The starting design was a 115-residue nanobody that sat against the helices and adjoining loops of an acyl carrier protein from Pseudomonadota. All structures and effects on binding described here were computed, not measured.

Target sequence: MEQVIDKALSDEAIVALLKRAYQFAKPEQADAAGRLTLDSTVESLGIDSLAALEMSGFVEEELDLHFQDDELVAIRSMRDLATLMRKHLDRRH

Starting design: QVQLQESGGGLVQAGGSLRLSCAVSGITDSILLAYWYRQAPGKQRELVAIIIDNVYTFYADSAKGRFTISRDNTKNTVYLQMDNLKPEDTAVYYCNADDADGAYWGQGTQVTVSS

Modelled complex:
């Protein structure tokens, strides 16, 4: 396996991934998924505790990450989740 | 209007190589996420590889060290280079990609690896 050269992910790529995660957790909310931005809040997206678990699990599986419980409880917006994703991706060498 | 067309599948001897291509047409922006999945008869569809933003790649354990995902930004095309193929790799391979507007699936291409 050749080493992957890590660079910062663009906001656009992260939003695309979060739209997938949201659609996975809330498959009936395609319109809301399409309008998701980094400024969308957990509350504005209607993310209850099950949906939060499903979204975070989706991201963890897709990117081979493991988020800590105290990190997850701090998430209030998609920007917070994006910051957490970048933090974990930056630590992978 | 957006279409994904996989190509490059076929019959190959064990130990051989294939390169799959996924040509994406009809998008107005670039590809942001791209995935290869596969599904063997009687099995669940499984993830093979991901490329994000031409920066981050991820491989399932079954693919690590043998498969390489890549893309050509000038052609909106995603590739899966498959080396040291095994009969266990026999499956239909599906391309799945996102732009800013949505996610799209291809029709699949058959890969058959004979012993």
């Amino acid at each position: 396996m050749e080493q992957v050269i890590d660079k910062a992910l663009s906001d656009e790529a992260i939003v695309a991934l979060l739209k997938r995660a949201y659609q996975f957790a809330k498959p009936e909310q395609a319109d809301a998924a399409g309008r998701l931005t980094l400024d969308s809040t957990v509350e504005s997206l209607g993310i209850d505790s099950l949906a939060a678990l499903e979204m975070s699990g989706f991201v963890e599986e897709e990117l081979d990450l493991h988020f800590q419980d105290d990190e997850l409880v701090a998430i209030r917006s998609m920007r917070d989740l994006a910051t957490l994703m970048r933090k974990h991706l930056d630590r992978r060498h | 209007q957006v279409q994904l067309q996989e190509s490059g599948g076929g019959l190959v001897q064990a130990g051989g190589s294939l390169r799959l291509s996924c040509a994406v047409s009809g998008i107005t922006d670039s590809i942001l996420l791209a995935y290869w999945y596969r599904q063997a008869p009687g099995k669940q569809r499984e993830l093979v590889a991901i490329i994000i933003d031409n920066v981050y790649t991820f491989y399932a354990d079954s693919a690590k060290g043998r498969f390489t995902i890549s893309r050509d930004n000038t052609k909106n095309t995603v590739y899966l280079q498959m080396d040291n193929l095994k009969p266990e790799d026999t499956a239909v391979y599906y391309c799945n990609a996102d732009d800013a507007d949505g996610a799209y699936w291809g029709q699949g291409t058959q890969v058959t690896v004979s012993s």

Residues are numbered sequentially along each chain, not by an antibody scheme. In CDR1, L32 and L33 lay on the target helix bearing E12, A13, A16 and L17, while Y35 reached target R20 and E62. CDR2 ran from the target's K7 to S10 loop, where binder D53 hydrogen-bonded to S10, across to target E62, D64 and L89. In CDR3, N96 and D98 met target R20, and the backbone of A100 bonded to target K19. Each new design was built on the best so far, called the reference.

The first design replaced D with G at position 29, A with S at 34 and A with S at 103, and predicted affinity rose. Neither CDR1 position, 29 or 34, had a lasting target contact before or after. In CDR3, A103 had only grazed target R20, whereas the serine hydrogen-bonded to it, and binder Y35 gained a bond to the same arginine. These bonds may explain the gain, although no replacement was tested alone. All three were carried forward.

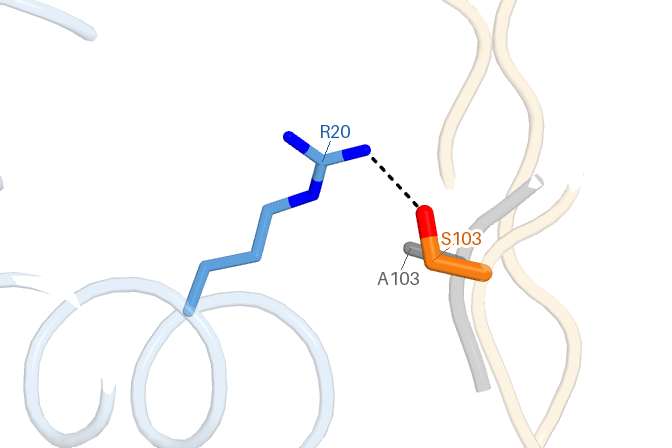
A to S at position 103 beside target R20, with the old side chain gray, the new one orange and the target residue blue. Dashes in these pictures mark polar contacts in a single prediction; only those that persist from model to model count as bonds in the text.

Taken together, Y to F at position 35, I to M at 50 and N to L at 96 strongly disfavored predicted binding. F35 still rested on target R20 but lacked the hydroxyl that had bonded to R20 and E62, and L96 gave up the asparagine's bond to R20. M50 lay against target E62 as isoleucine had. The loss of polar partners for these charged residues was the likeliest cause, and the reference stood.

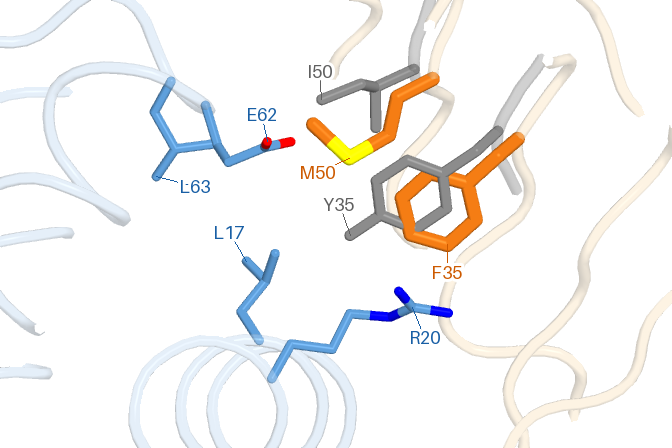
Y to F at position 35 and I to M at 50, with target L17, R20, E62 and L63.

The design with F to K at position 58 and N to I at 96 gave a predicted gain in affinity. In CDR2, F58 had leaned on target L63 and R92. Lysine instead formed a salt bridge with target D64 and bonded to the backbone of E61, while binder Y56 gained a bond to the backbone of target E62. A positive charge on this acidic stretch plausibly outweighed the loss of the bonds from binder positions 96 and 103 to target R20. This became the reference.

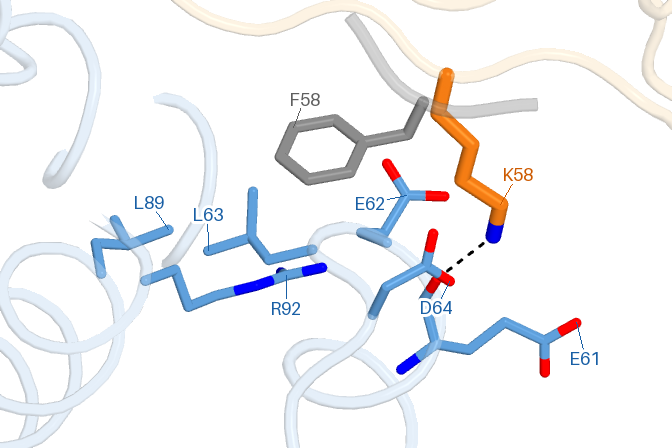
F to K at position 58, with target E61 to D64, L89 and R92.

When L to F at position 32, L to P at 33 and D to E at 53 were tried, modelled binding dropped sharply. The two leucines had covered the target helix from E12 to R20, and D53 had bonded to both the side chain and backbone of target S10. The new binder could not be placed reliably, so its contacts were unknown. Proline may have bent CDR1 away from the helix, but the three effects could not be separated. None was kept.

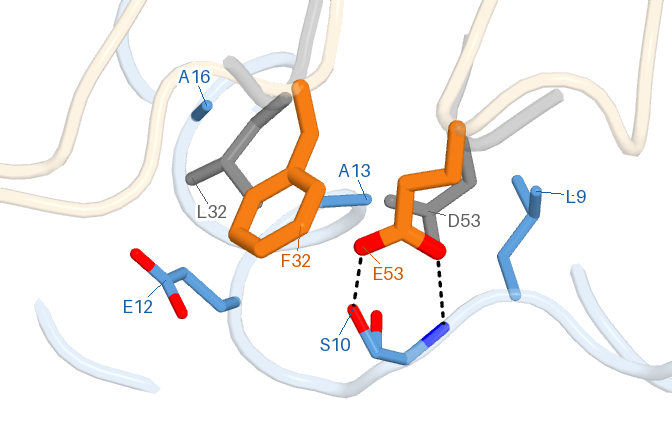
D to E at position 53 and L to F at 32, with target L9, S10, E12, A13 and A16.

Against the reference, K to F at position 58 alone was predicted to be far worse, and gave no dependable pose. Phenylalanine's side chain could supply neither the salt bridge to target D64 nor the bond to the E61 backbone. This isolated the value of the lysine, at least with isoleucine at binder position 96, since earlier designs with N96 had docked with F58. K58 stayed.

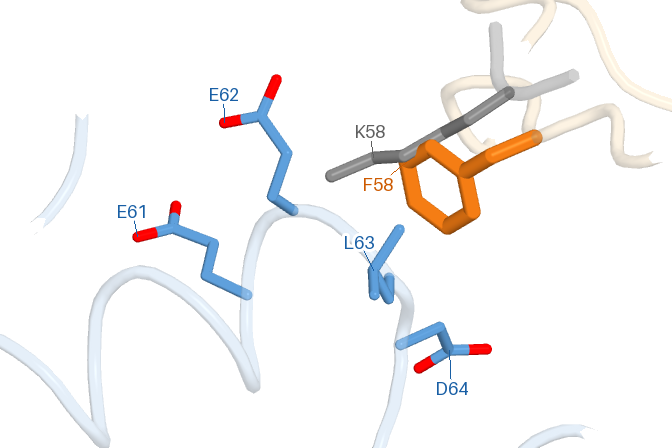
K to F at position 58, with target E61, E62, L63 and D64.

Replacing L with I at position 33, Y with E at 56 and A with D at 100 appeared to impair computed binding severely. L33 had lain on target A16, L17 and R20, Y56 had rested on target E62 and L63 and bonded to their backbone, and A100 had met target K19 through its own backbone. No trustworthy placement emerged to show what became of these contacts. A glutamate near target E62 and D64 may have been repelled. The reference was unchanged.

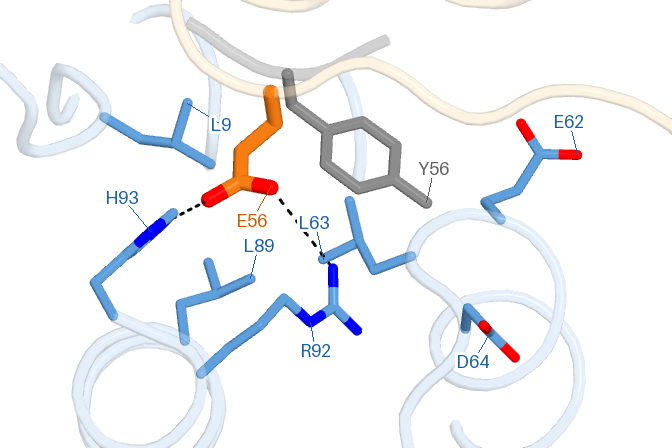
Y to E at position 56, with target residues including L9, E62, L63 and D64.

The next design changed I to N at position 96, and its predicted affinity was higher than the reference's. Isoleucine had hardly reached target R20. The restored asparagine hydrogen-bonded to it, and binder S103 regained its own bond to that residue. As this was the only replacement, it suggested that the arginine was better served by a small polar partner than by a hydrocarbon. N96 was carried forward alongside K58.

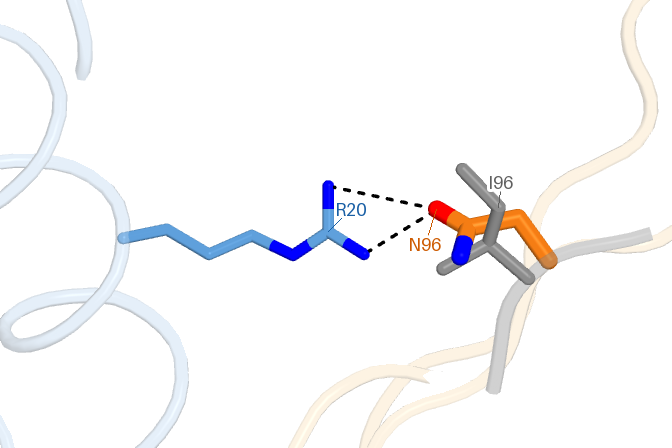
I to N at position 96, with target R20.

As a pair, Y to L at position 56 and K to F at 58 disfavored predicted binding. L56 moved onto target L9, and F58 settled against target L63, L89 and R92. The backbone bonds to target E61, E62 and L63 were gone, as was the salt bridge to D64. Nonpolar packing apparently did not repay those polar contacts, and the pair was dropped.

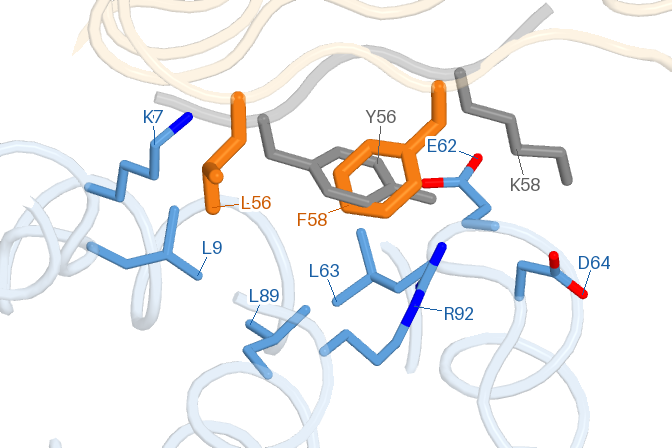
Y to L at position 56 and K to F at 58, with target residues including L9, L63, D64, L89 and R92.

The design with only L to I at position 33 showed a predicted loss of affinity. Isoleucine kept the contacts with target A16 and L17 but no longer reached R20, and binder K58 lost its salt bridge to target D64. The two side chains are equal in size, so shape probably mattered, with leucine branching farther from the backbone. L33 was retained.

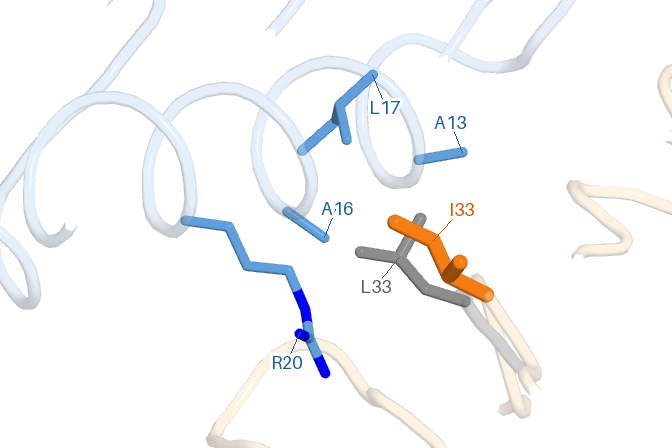
L to I at position 33, with target A13, A16, L17 and R20.

With D to K at position 53, Y to F at 56 and A to L at 100, modelled binding fell steeply, and the binder's position became uncertain. Lysine's side chain could not accept hydrogen bonds from target S10 as aspartate could, and phenylalanine had no hydroxyl to offer the backbone of target E62 and L63. Either might explain the fall. The bond from A100 to target K19 had used the binder's backbone, so leucine's part was unclear. All three were discarded.

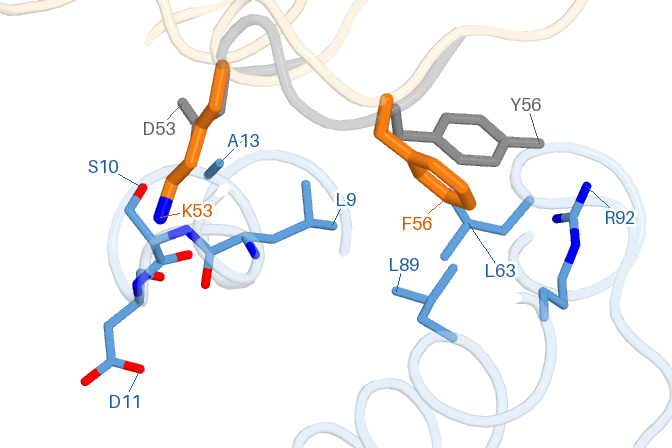
Y to F at position 56 and D to K at 53, laid onto the earlier design's pose, with target residues including L9, S10, D11 and L63.

Compared with the reference, K to R at position 58 with N to Y at 96 was computed to bind much worse. Arginine still touched target D64, but made its salt bridge with E61 and lacked lysine's backbone bond. Y96 lay against target R20 without the asparagine's hydrogen bond. Binder Y56 also let go of target E62, and L33 of target R20. The larger side chains may have disturbed their neighbors, and neither was kept.

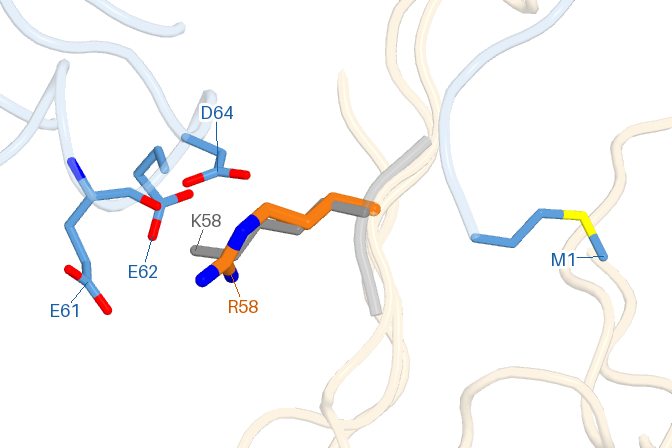
K to R at position 58, with target M1, E61, E62 and D64.

Y to N at position 35 together with Y to M at 56 appeared to weaken predicted binding greatly. The shorter N35 still bonded to target R20 but not to E62. M56 touched target L63 and L89 and made no backbone bonds. The links from binder K58 to target D64 and from binder S103 to target R20, a salt bridge and a hydrogen bond, were also lost. The tyrosines seemed to support a wider polar network, and both remained.

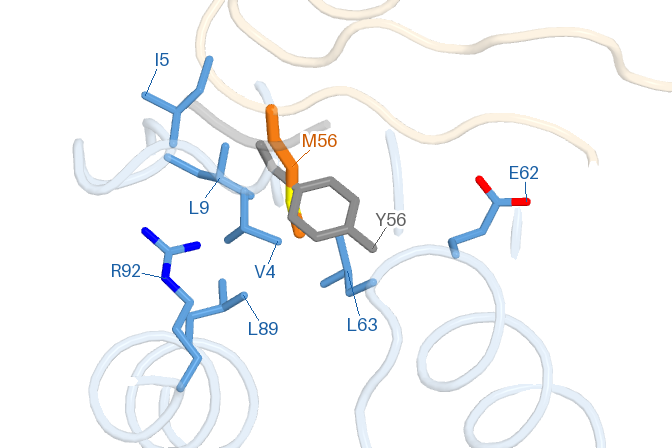
Y to M at position 56, with target residues including E62, L63 and L89.

Another design carried L to Y at position 32, I to F at 50 and I to R at 52, and its expected affinity was far below the reference's. The original side chains had rested on the target's E12 to A16 stretch, E62 and L9, respectively. The binder now sat elsewhere, with F50 on target V73 and A74 and Y32 just brushing target D80. R52 paired with D80 and bonded to the A74 backbone, but lay close to the like charge of target R76. The added bulk may not have fitted the original site, and the design was set aside.

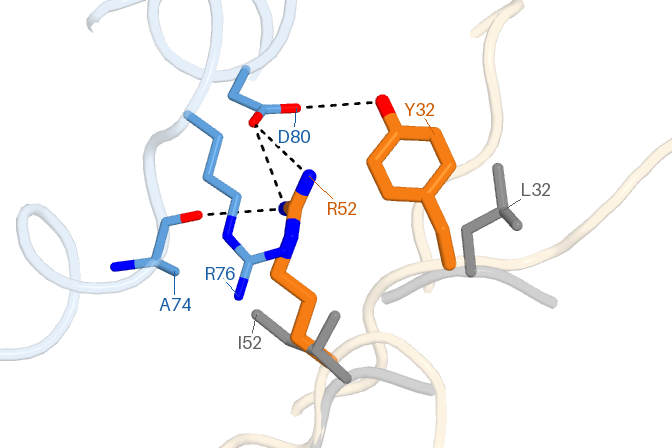
I to R at position 52 and L to Y at 32, with the old binder laid onto the new pose beside target A74, R76 and D80.

In combination, N to G at position 54 and Y to I at 56 disfavored modelled binding. Position 54 had no persistent target contact in either form. I56 turned to target L9 and L89, giving up tyrosine's backbone bonds, and binder K58 lost hold of target D64. The contacts pointed to position 56, though a more flexible CDR2 could have contributed. The reference held.

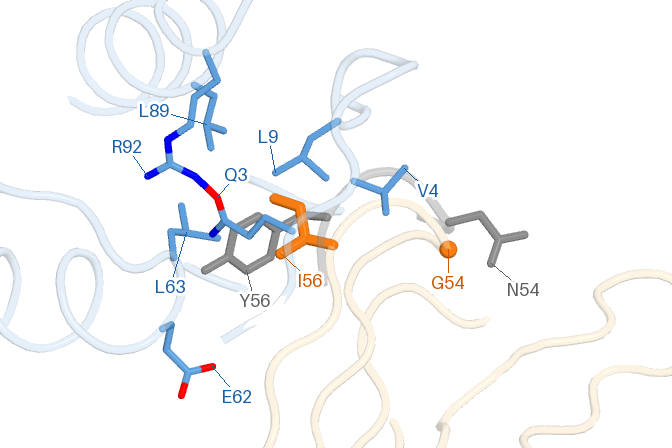
Y to I at position 56 and N to G at 54, with target residues including L9, E62, L63 and L89.

The design with L to Q at position 33, Y to R at 35 and Y to M at 56 gave a large predicted loss. Q33 stayed on target A16 and L17 and bonded to the A13 backbone, but left R20. R35 formed a salt bridge with target E62 while bringing a positive charge next to target R20. M56 scarcely met target L63, and binder K58 lost its salt bridge. Repulsion and lost bonds probably outweighed the new contacts, and nothing was carried forward.

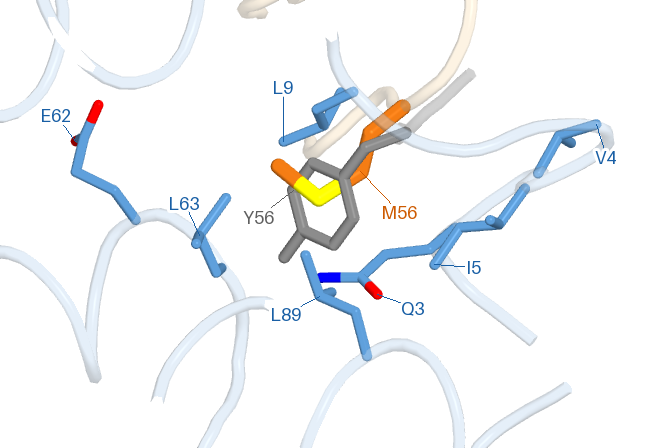
Y to M at position 56, with target residues including L9, E62, L63 and L89.

When D to E at position 53, K to F at 58 and S to A at 103 were tried, computed binding dropped a long way. E53 preserved both bonds to target S10 and touched A13. F58 lay on target D64 without the salt bridge or the bond to E61, and A103 lost the bond to target R20. Those losses seemed the likelier cause, and the reference was kept.

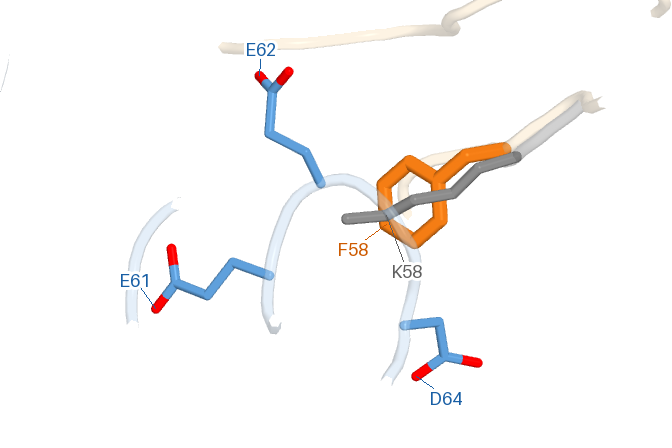
K to F at position 58, with target E61, E62 and D64.

The best design overall was the one that restored N96. It differed from the start by D to G at position 29, A to S at 34, F to K at 58 and A to S at 103. It was predicted to bind far better than the starting design, with a confidently modelled interface.

Final design: QVQLQESGGGLVQAGGSLRLSCAVSGITGSILLSYWYRQAPGKQRELVAIIIDNVYTKYADSAKGRFTISRDNTKNTVYLQMDNLKPEDTAVYYCNADDADGSYWGQGTQVTVSS

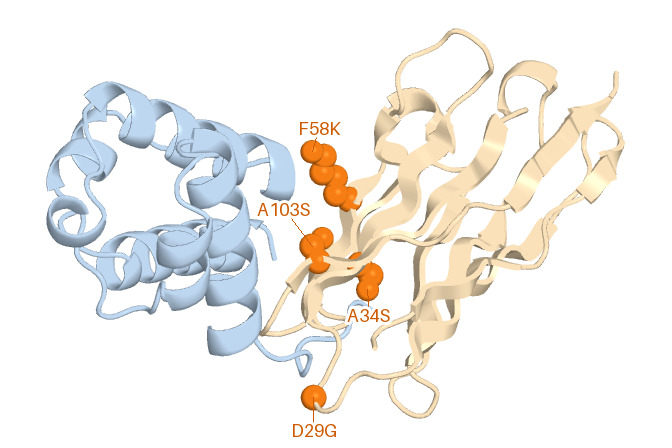
The final complex, with the target pale blue, the binder pale orange and the side chains that differ from the start as orange spheres.

The predictions favored a binder that served two polar sites on this target. Around target R20, they preferred hydrogen-bonding side chains, namely asparagine at 96, serine at 103 and a tyrosine at 35 that also reached target E62, with binder D98 supplying a salt bridge. Along target E61 to D64, they preferred tyrosine at 56 to bond to the backbone and lysine at 58 to pair with D64. Aliphatic residues at binder positions 32, 33, 50, 52 and 55 provided the packing, and D53 held target S10. The evidence was firmest for K58, N96 and L33, each tested by a single replacement, while the rest came from grouped replacements or contacts alone. The predictions argued against trading the polar contacts for hydrophobic ones or replacing Y56, and, less directly, against enlarging the packing residues or placing like charges beside target R20 or the acidic stretch.